Engineer: The target is a carboxypeptidase regulatory-like domain-containing protein from Hymenobacter, possibly a single domain of it: MREQEVVHFRTVPGKAPVLFGQVQAVDDAGRYPMATSSVSVDGKVYYTNALGAYRVPVAVGKHQLVVEHTGVRSSRASVKVEPGDSVQVNFYLRYAD

The starting binder is an antibody Fv: VH: EVQLQQSGAELVKPGASVKLSCTASGFTILNFYMHWVKQRPEQGLEWIGRIFPATRATKYDPKFQGKATITADTSSNTAYLQLSSLTSEDTAVYYCARLPYRRYWGQGTTLTVSS VL: DIVLTQSQKFMSTSVGDRVSVTCKASQNVGNKLAWYQQKPGQSPKALIYSASKRFSGVPDRFTGSGSGTDFTLTISNVQSEDLAEYFCQQYYNDLVTFGGGTKLEIK

This is the structural model for those sequences.
């Protein structure tokens, strides 16, 4: 089972790049949206909404993402963002137990 | 340490309603299915239903539709089971649990329905 | 709905023995079957998930096997503290159901 999924979408030159995606917990029974997960992008913290979604405008370049929530194992990703990119990064977290 | 602390025993009359509580510590209920299970000695374990507090989505066993209402309050980290139109058949121990994914059960709440 | 049948309601055994508790599903549930232990006066405790995987802290003398419709919980080298009722539970669909239980008595 993969811990992350990364998909690159090239949109419009000149638009600020965006990181977005969903944070889900995963076990053998299914997948569950993880509301209020901490999504740290280069040390700055954002939170997922009730559906586990986040959206963060970022600069062109390489970015470090760290996703955390109580009761699950944290997950890390590194992504490179080009001008005009929309990059979807989905996280699949394991319960810490 | 993960714990589910349930409200105390209830003695109620037929026809009344009751609201049982289950307060979690060591985790937030927001992103976990919280389940309710009924147990009578000769009937075994009966799944009542579940709630996913982040979306408030519920699912009930058909036998408990109209009987049971499951709610959650994320600010108090508490799940609730409300039972209506109580009869002697509702006399049981009621458990909350994080099922099927984890092993955490509350200690149970004994409900006695008697005139 | 999916019915789980535990054909043996009571079983009696001795310390050191090997005992098998069976569970039959009315339809294919894949490996989405769990086993629980409930000791007298206590709440249920999960032992096995995905038919054969032990939760952390569960002794390795508890083993689960089977898939589809026929499942077995085997307790090897039975200990006195294994006095309990054992339940199977399916989570294949959104309507969780439990088996009727098997009470294990230790002589």
């Amino acid at each position: 089972m993969r811990e992350q999924e990364v998909v690159h979408f090239r949109t419009v030159p000149g638009k600020a790049p965006v990181l977005f995606g969903q944070v889900q917990a995963v076990d053998d029974a299914g997948r569950y949206p993880m509301a209020t997960s901490s999504v740290s992008v280069d040390g700055k913290v954002y939170y997922t909404n009730a559906l586990g979604a986040y959206r963060v405008p970022v600069a062109v370049g390489k970015h470090q993402l760290v996703v955390e929530h109580t009761g699950v194992r944290s997950s890390r990703a590194s992504v490179k963002v080009e001008p005009g990119d929309s990059v979807q990064v989905n996280f699949y977290l394991r319960y810490a137990d | 340490e993960v714990q589910l602390q349930q409200s105390g025993a209830e003695l109620v009359k037929p026809g009344a309603s009751v609201k049982l509580s289950c307060t979690a510590s060591g985790f937030t209920i927001l992103n976990f299915y919280m389940h309710w299970v009924k147990q009578r000695p000769e009937q075994g374990l009966e799944w009542i239903g579940r709630i996913f507090p982040a979306t408030r989505a519920t699912k009930y066993d058909p036998k408990f539709q109209g009987k049971a209402t499951i709610t959650a309050d994320t600010s108090s980290n508490t799940a609730y089971l409300q039972l209506s139109s109580l009869t002697s058949e509702d006399t049981a121990v009621y458990y909350c649990a994080r099922l099927p994914y984890r092993r955490y059960w509350g200690q149970g709440t004994t409900l006695t329905v008697s005139s | 709905d999916i019915v789980l049948t535990q054909s043996q309601k009571f079983m009696s055994t001795s310390v050191g023995d090997r005992v098998s508790v069976t569970c039959k599903a009315s339809q294919n549930v894949g490996n989405k079957l769990a086993w629980y232990q409930q000791k007298p006066g206590q709440s249920p405790k999960a032992l096995i998930y995905s038919a054969s995987k032990r939760f952390s802290g569960v002794p390795d003398r508890f083993t689960g096997s089977g898939s589809g419709t026929d499942f077995t919980l085997t307790i090897s080298n039975v200990q006195s503290e294994d006095l309990a009722e054992y339940f199977c539970q399916q989570y294949y669909n959104d309507l969780v159901t439990f088996g009727g239980g098997t009470k294990l008595e230790i002589k």

Which site are we discussing?

Analyst: It spans target strand residues D27, Y32, P33 and T36, and loop residues D28, A29, M34, A35, A50, L51, H69 and Y95 to D97. Binder residues carry H: or L: for the heavy or light chain, each numbered sequentially. Every structure and outcome here is predicted, not measured.

Engineer: What about L to A at position H:30 with N to D at H:31, in CDR-H1?

Analyst: The start has no reliable pose, so its contacts are unknown. Computed binding goes down, and this variant cannot be placed reliably either.

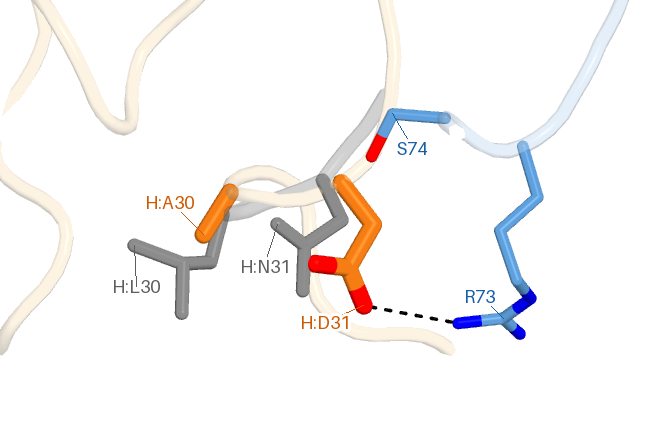
H:L30A and H:N31D near target R73 and S74, with the old binder overlaid on the new pose, old side chains gray, new ones orange and target residues blue. Throughout, dashed lines are the polar contacts of just the one model drawn; the text follows the consensus of the predictions, so the two can differ.

Engineer: And N to R at H:31 with F to D at H:52, in CDR-H2?

Analyst: It scores below the start. With both poses uncertain, no contact explains why.

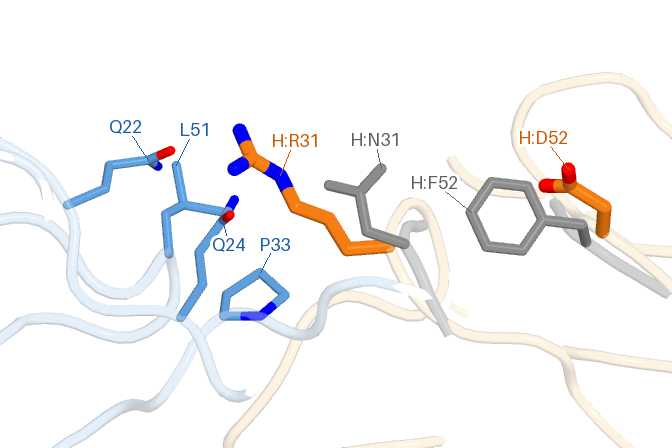
H:N31R and H:F52D near target Q22, Q24, P33 and L51, with the old binder overlaid on the new pose.

Engineer: Y to I at H:33 in CDR-H1, with S to Y at L:50 in CDR-L2?

Analyst: Predicted affinity is lower and the placement is still unresolved. The start remains the incumbent, our best so far.

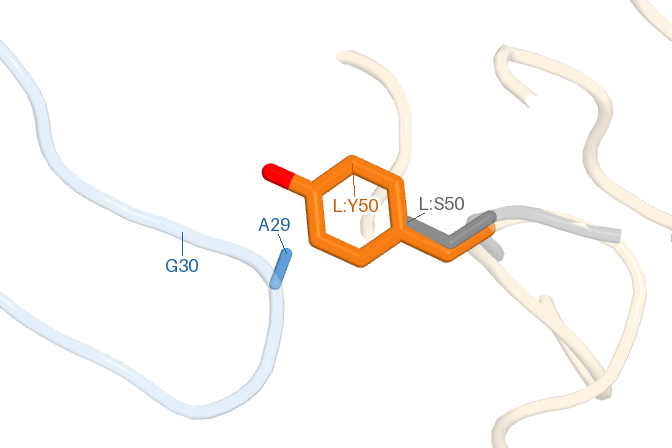
L:S50Y near target A29 and G30, with the old binder overlaid on the new pose.

Engineer: F to Y at H:52, with R to Y at H:102 in CDR-H3?

Analyst: Computed binding goes up, making this the incumbent. A credible pose emerges: H:Y52 lies against target Y32 and P33 and hydrogen bonds to the P33 backbone, while H:Y102 makes no lasting contact. The added hydroxyl at H:52 may anchor the pose, though neither swap is isolated.

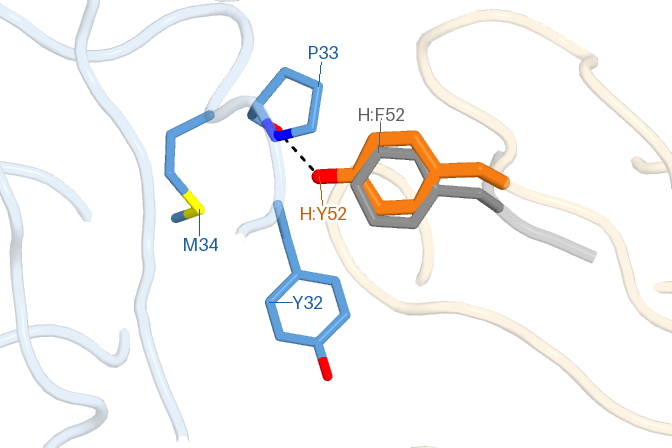
H:F52Y beside target Y32, P33 and M34.

Engineer: L to I at H:30 with N to F at H:31?

Analyst: H:L30 rests on target A35 and T36. H:N31 touches target M34 and hydrogen bonds to H69, the A35 backbone and, through its own backbone, Y95. Predicted affinity is far lower. The pose becomes uncertain, perhaps partly because phenylalanine cannot replace the amide's hydrogen bonds.

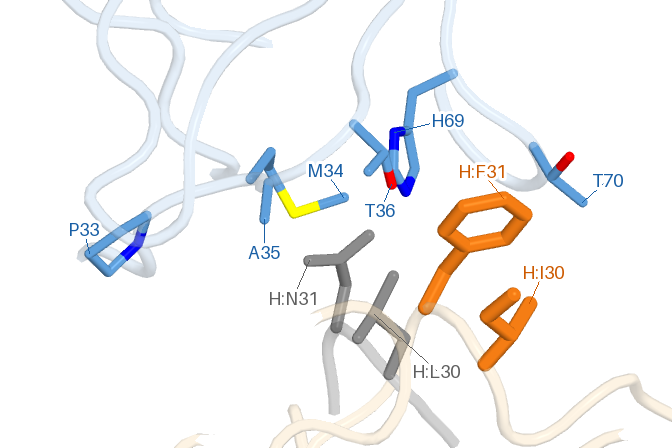
H:L30I and H:N31F among target P33, M34, A35, T36, H69 and T70.

Engineer: F to Y at H:32 in CDR-H1, with Y to T at L:91 in CDR-L3?

Analyst: H:F32 leans on target Y95, while L:Y91 covers target D28 and A29 and hydrogen bonds to D28. The variant scores far below the incumbent, without a dependable pose. Threonine may be too short to reach D28, but either swap could be responsible.

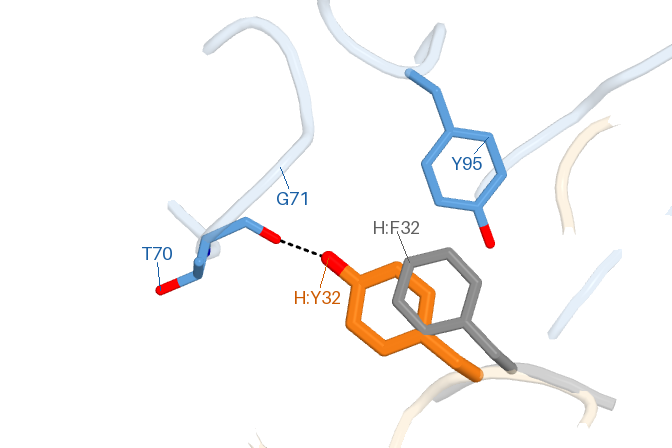
H:F32Y near target T70, G71 and Y95.

Engineer: S to V at L:50 with Y to E at L:91?

Analyst: Both old residues hydrogen bond to target D28. Computed binding goes down sharply, and the placement is unclear. Valine has no hydroxyl to donate, and glutamate plausibly repels the aspartate.

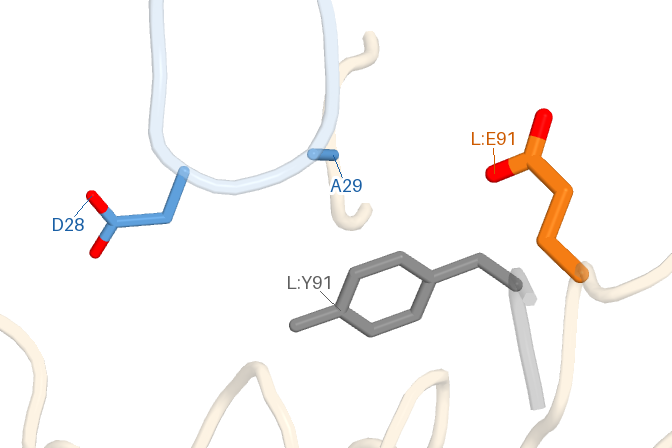
L:Y91E beside target D28 and A29.

Engineer: Y to W at H:101 in CDR-H3, with K to R at L:32 in CDR-L1?

Analyst: Both originals hydrogen bond to the backbone of target D28, and H:Y101 also presses against D27 and D28. This is expected to be a much weaker binder, with no trustworthy pose. The swaps look conservative, but their extra bulk may crowd that loop.

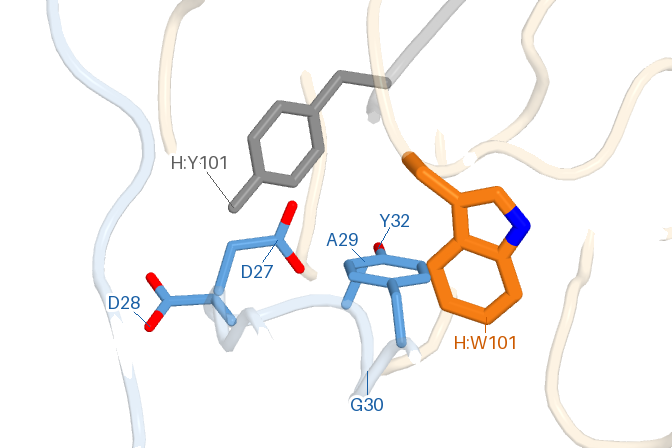
H:Y101W among target D27, D28, A29, G30 and Y32.

Engineer: What does Y to H at L:91 do alone?

Analyst: It replaces the tyrosine that meets target D28 and A29, and is computed to be highly unfavorable. The pose is no longer well defined. Since histidine is also aromatic and polar, tyrosine's longer reach and hydroxyl probably matter, which fits the threonine and glutamate variants too.

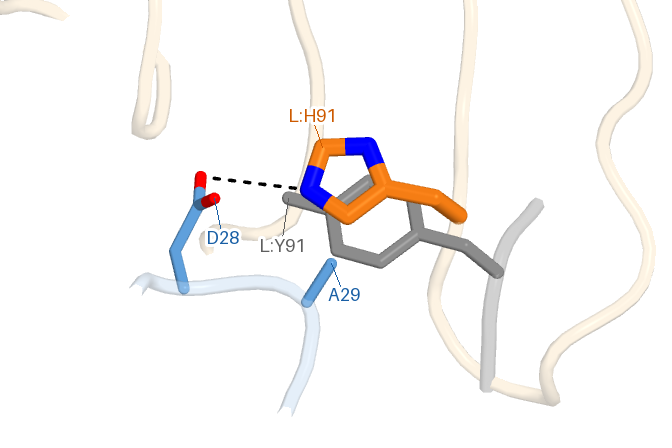
L:Y91H beside target D28 and A29.

Engineer: Y to L at H:33 with Y to D at L:91?

Analyst: H:Y33 sits against target Y32, and L:Y91 against target D28 and A29. Predicted affinity is much lower, with the pose in doubt. Losing two rings and bringing an acid near D28 could both contribute.

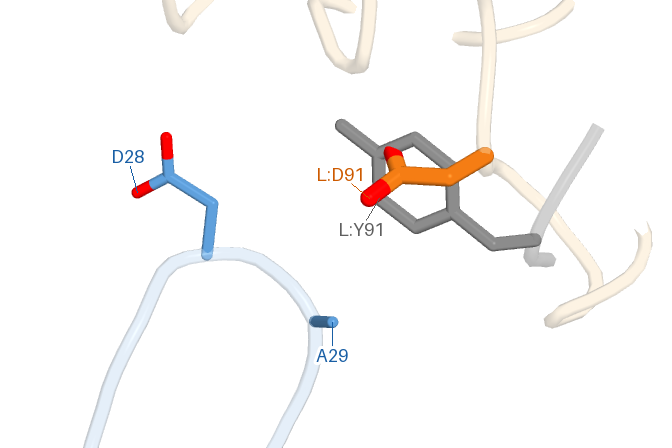
L:Y91D beside target D28 and A29.

Engineer: Y to F at H:52 with Y to N at H:101?

Analyst: Besides packing, these tyrosines hydrogen bond to the target backbone at P33 and D28, respectively. The variant scores far below the incumbent and has no settled placement. The missing hydroxyl at H:52, the missing ring at H:101, or both may account for it.

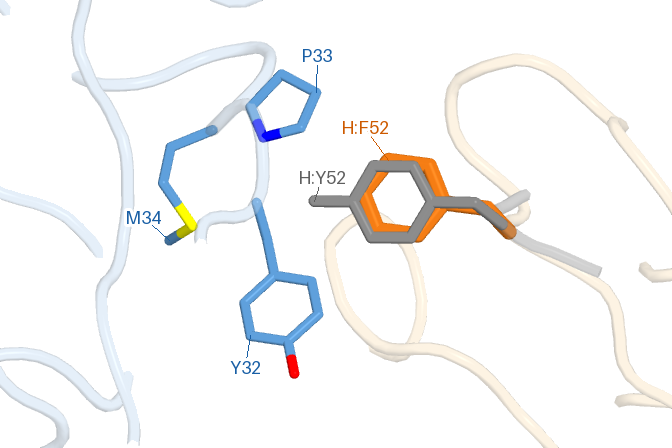
H:Y52F beside target Y32, P33 and M34.

Engineer: P to H at H:100, in CDR-H3?

Analyst: The proline rests on target Y95. Computed binding goes up greatly, and this becomes the incumbent. H:H100 lies against target Y32, and H:R103 gains a salt bridge to target D28. H:Y101 trades its D28 contacts for packing against target Y95 and a hydrogen bond from its own backbone to D27, while H:N31 loses its bond to Y95. Removing proline's rigid ring may let the loop settle into a better fit.

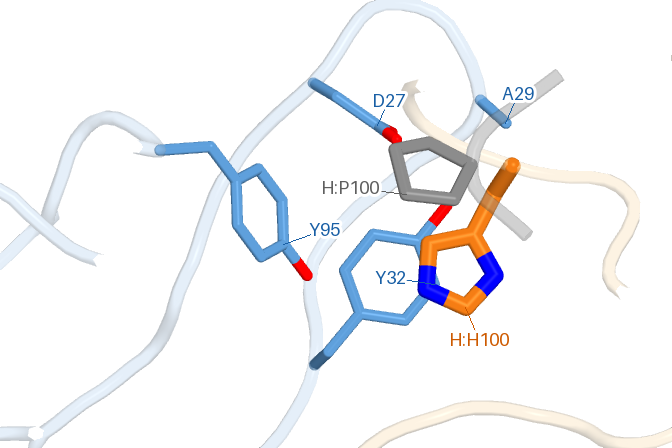
H:P100H among target D27, A29, Y32 and Y95.

Engineer: T to S at H:28 in CDR-H1, with Y back to R at H:102?

Analyst: Neither old residue touches the target consistently. Predicted affinity is higher, so both swaps carry forward. H:S28 still has no stable contact, and H:R102 only grazes target D97. Attraction to this acidic site might help, but the contacts explain little.

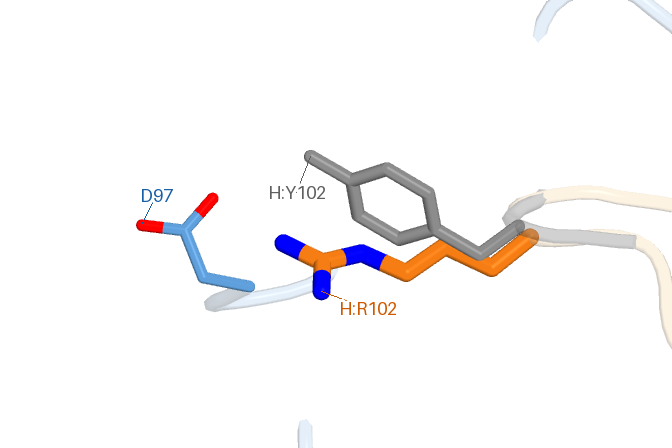
H:Y102R near target D97.

Engineer: Y to I at H:52, with Y to L at framework position L:49?

Analyst: H:Y52 holds target Y32 and P33, and L:Y49 lies against target D28. The pair is computed to be unfavorable. H:I52 has no persistent contact and L:L49 merely brushes D28. H:H100 shifts a hydrogen bond from target Y32 to D27, while H:T55 and H:Y101 gain packing with target A50 and D27, respectively. Apparently that does not make up for the two tyrosines.

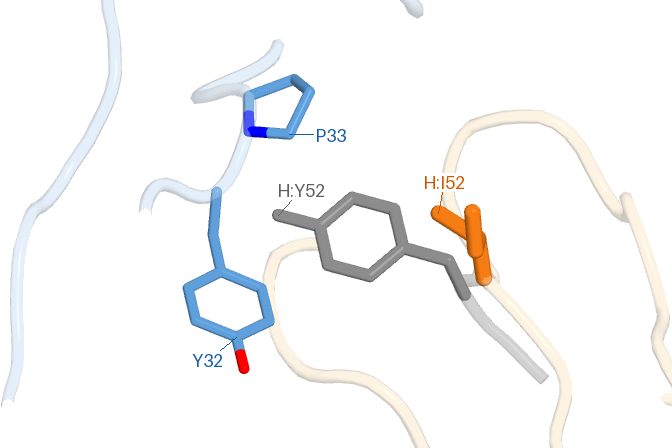
H:Y52I beside target Y32 and P33.

Engineer: N to Y at H:31 alone?

Analyst: The asparagine nestles against target M34 and A35, hydrogen bonding to H69 and the A35 backbone. The variant is expected to be a far weaker binder. Tyrosine packs against all three and bonds to target T36, and H:H100 gains a bond to target D27, but both asparagine bonds disappear. The small amide's fit seems more valuable than added surface.

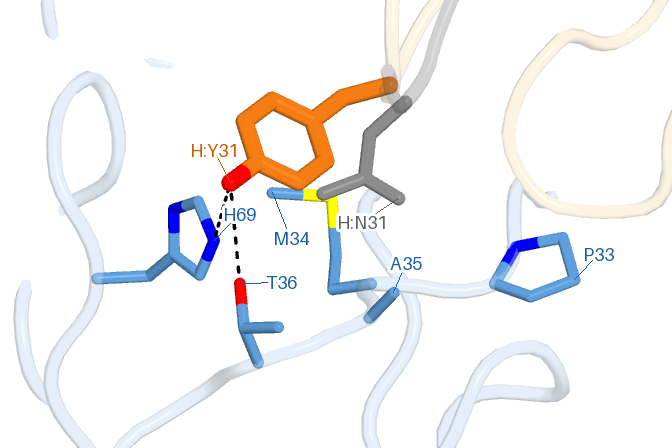
H:N31Y among target P33, M34, A35, T36 and H69.

Engineer: T to Y at H:55, in CDR-H2?

Analyst: The threonine just skims target A50 and L51. Computed binding is about unchanged, so the incumbent stays. Tyrosine spreads over target P33, A50 and L51, and the contacts do not reveal why that brings no benefit.

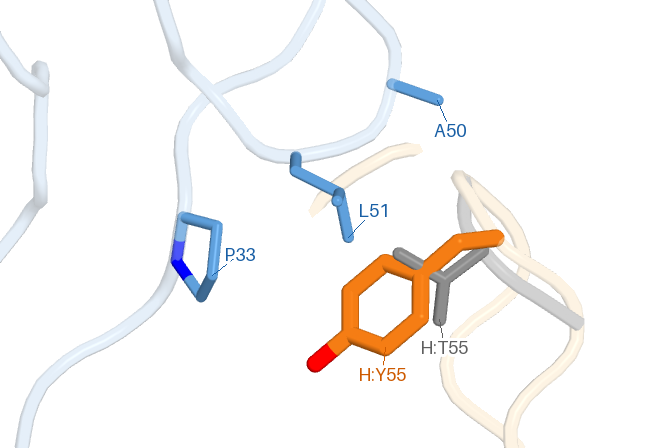
H:T55Y beside target P33, A50 and L51.

Engineer: Which design is best overall?

Analyst: The one with H:S28, H:Y52 and H:H100, and its original H:R102 restored. It has a confident pose and far higher predicted affinity than the start: VH: EVQLQQSGAELVKPGASVKLSCTASGFSILNFYMHWVKQRPEQGLEWIGRIYPATRATKYDPKFQGKATITADTSSNTAYLQLSSLTSEDTAVYYCARLHYRRYWGQGTTLTVSS VL: DIVLTQSQKFMSTSVGDRVSVTCKASQNVGNKLAWYQQKPGQSPKALIYSASKRFSGVPDRFTGSGSGTDFTLTISNVQSEDLAEYFCQQYYNDLVTFGGGTKLEIK

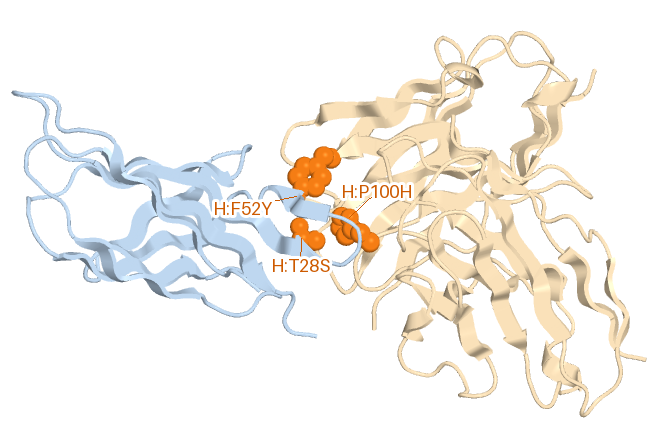
The whole final complex, with the target pale blue, the binder pale orange and side chains that differ from the start as orange spheres.

Engineer: What does this target want from a binder?

Analyst: The predictions favor surrounding target D28 with hydrogen bond donors, positive charge and rings: L:Y91, L:K32, H:R103 and L:Y49. They favor aromatics around target Y32 and P33, namely H:Y33, H:H100 in place of proline, and H:Y52 with its hydroxyl. The small amide of H:N31 suits target A35 and H69, while H:L30 covers target T36, and H:F32 and H:Y101 meet target Y95.

The clearest evidence comes from single swaps, which support H:N31, H:H100 and L:Y91; the rest relies on paired swaps or modelled contacts. The predictions argue against acids near D28, bulky rings at H:31, replacing the contacting tyrosines, and adding contacts for their own sake.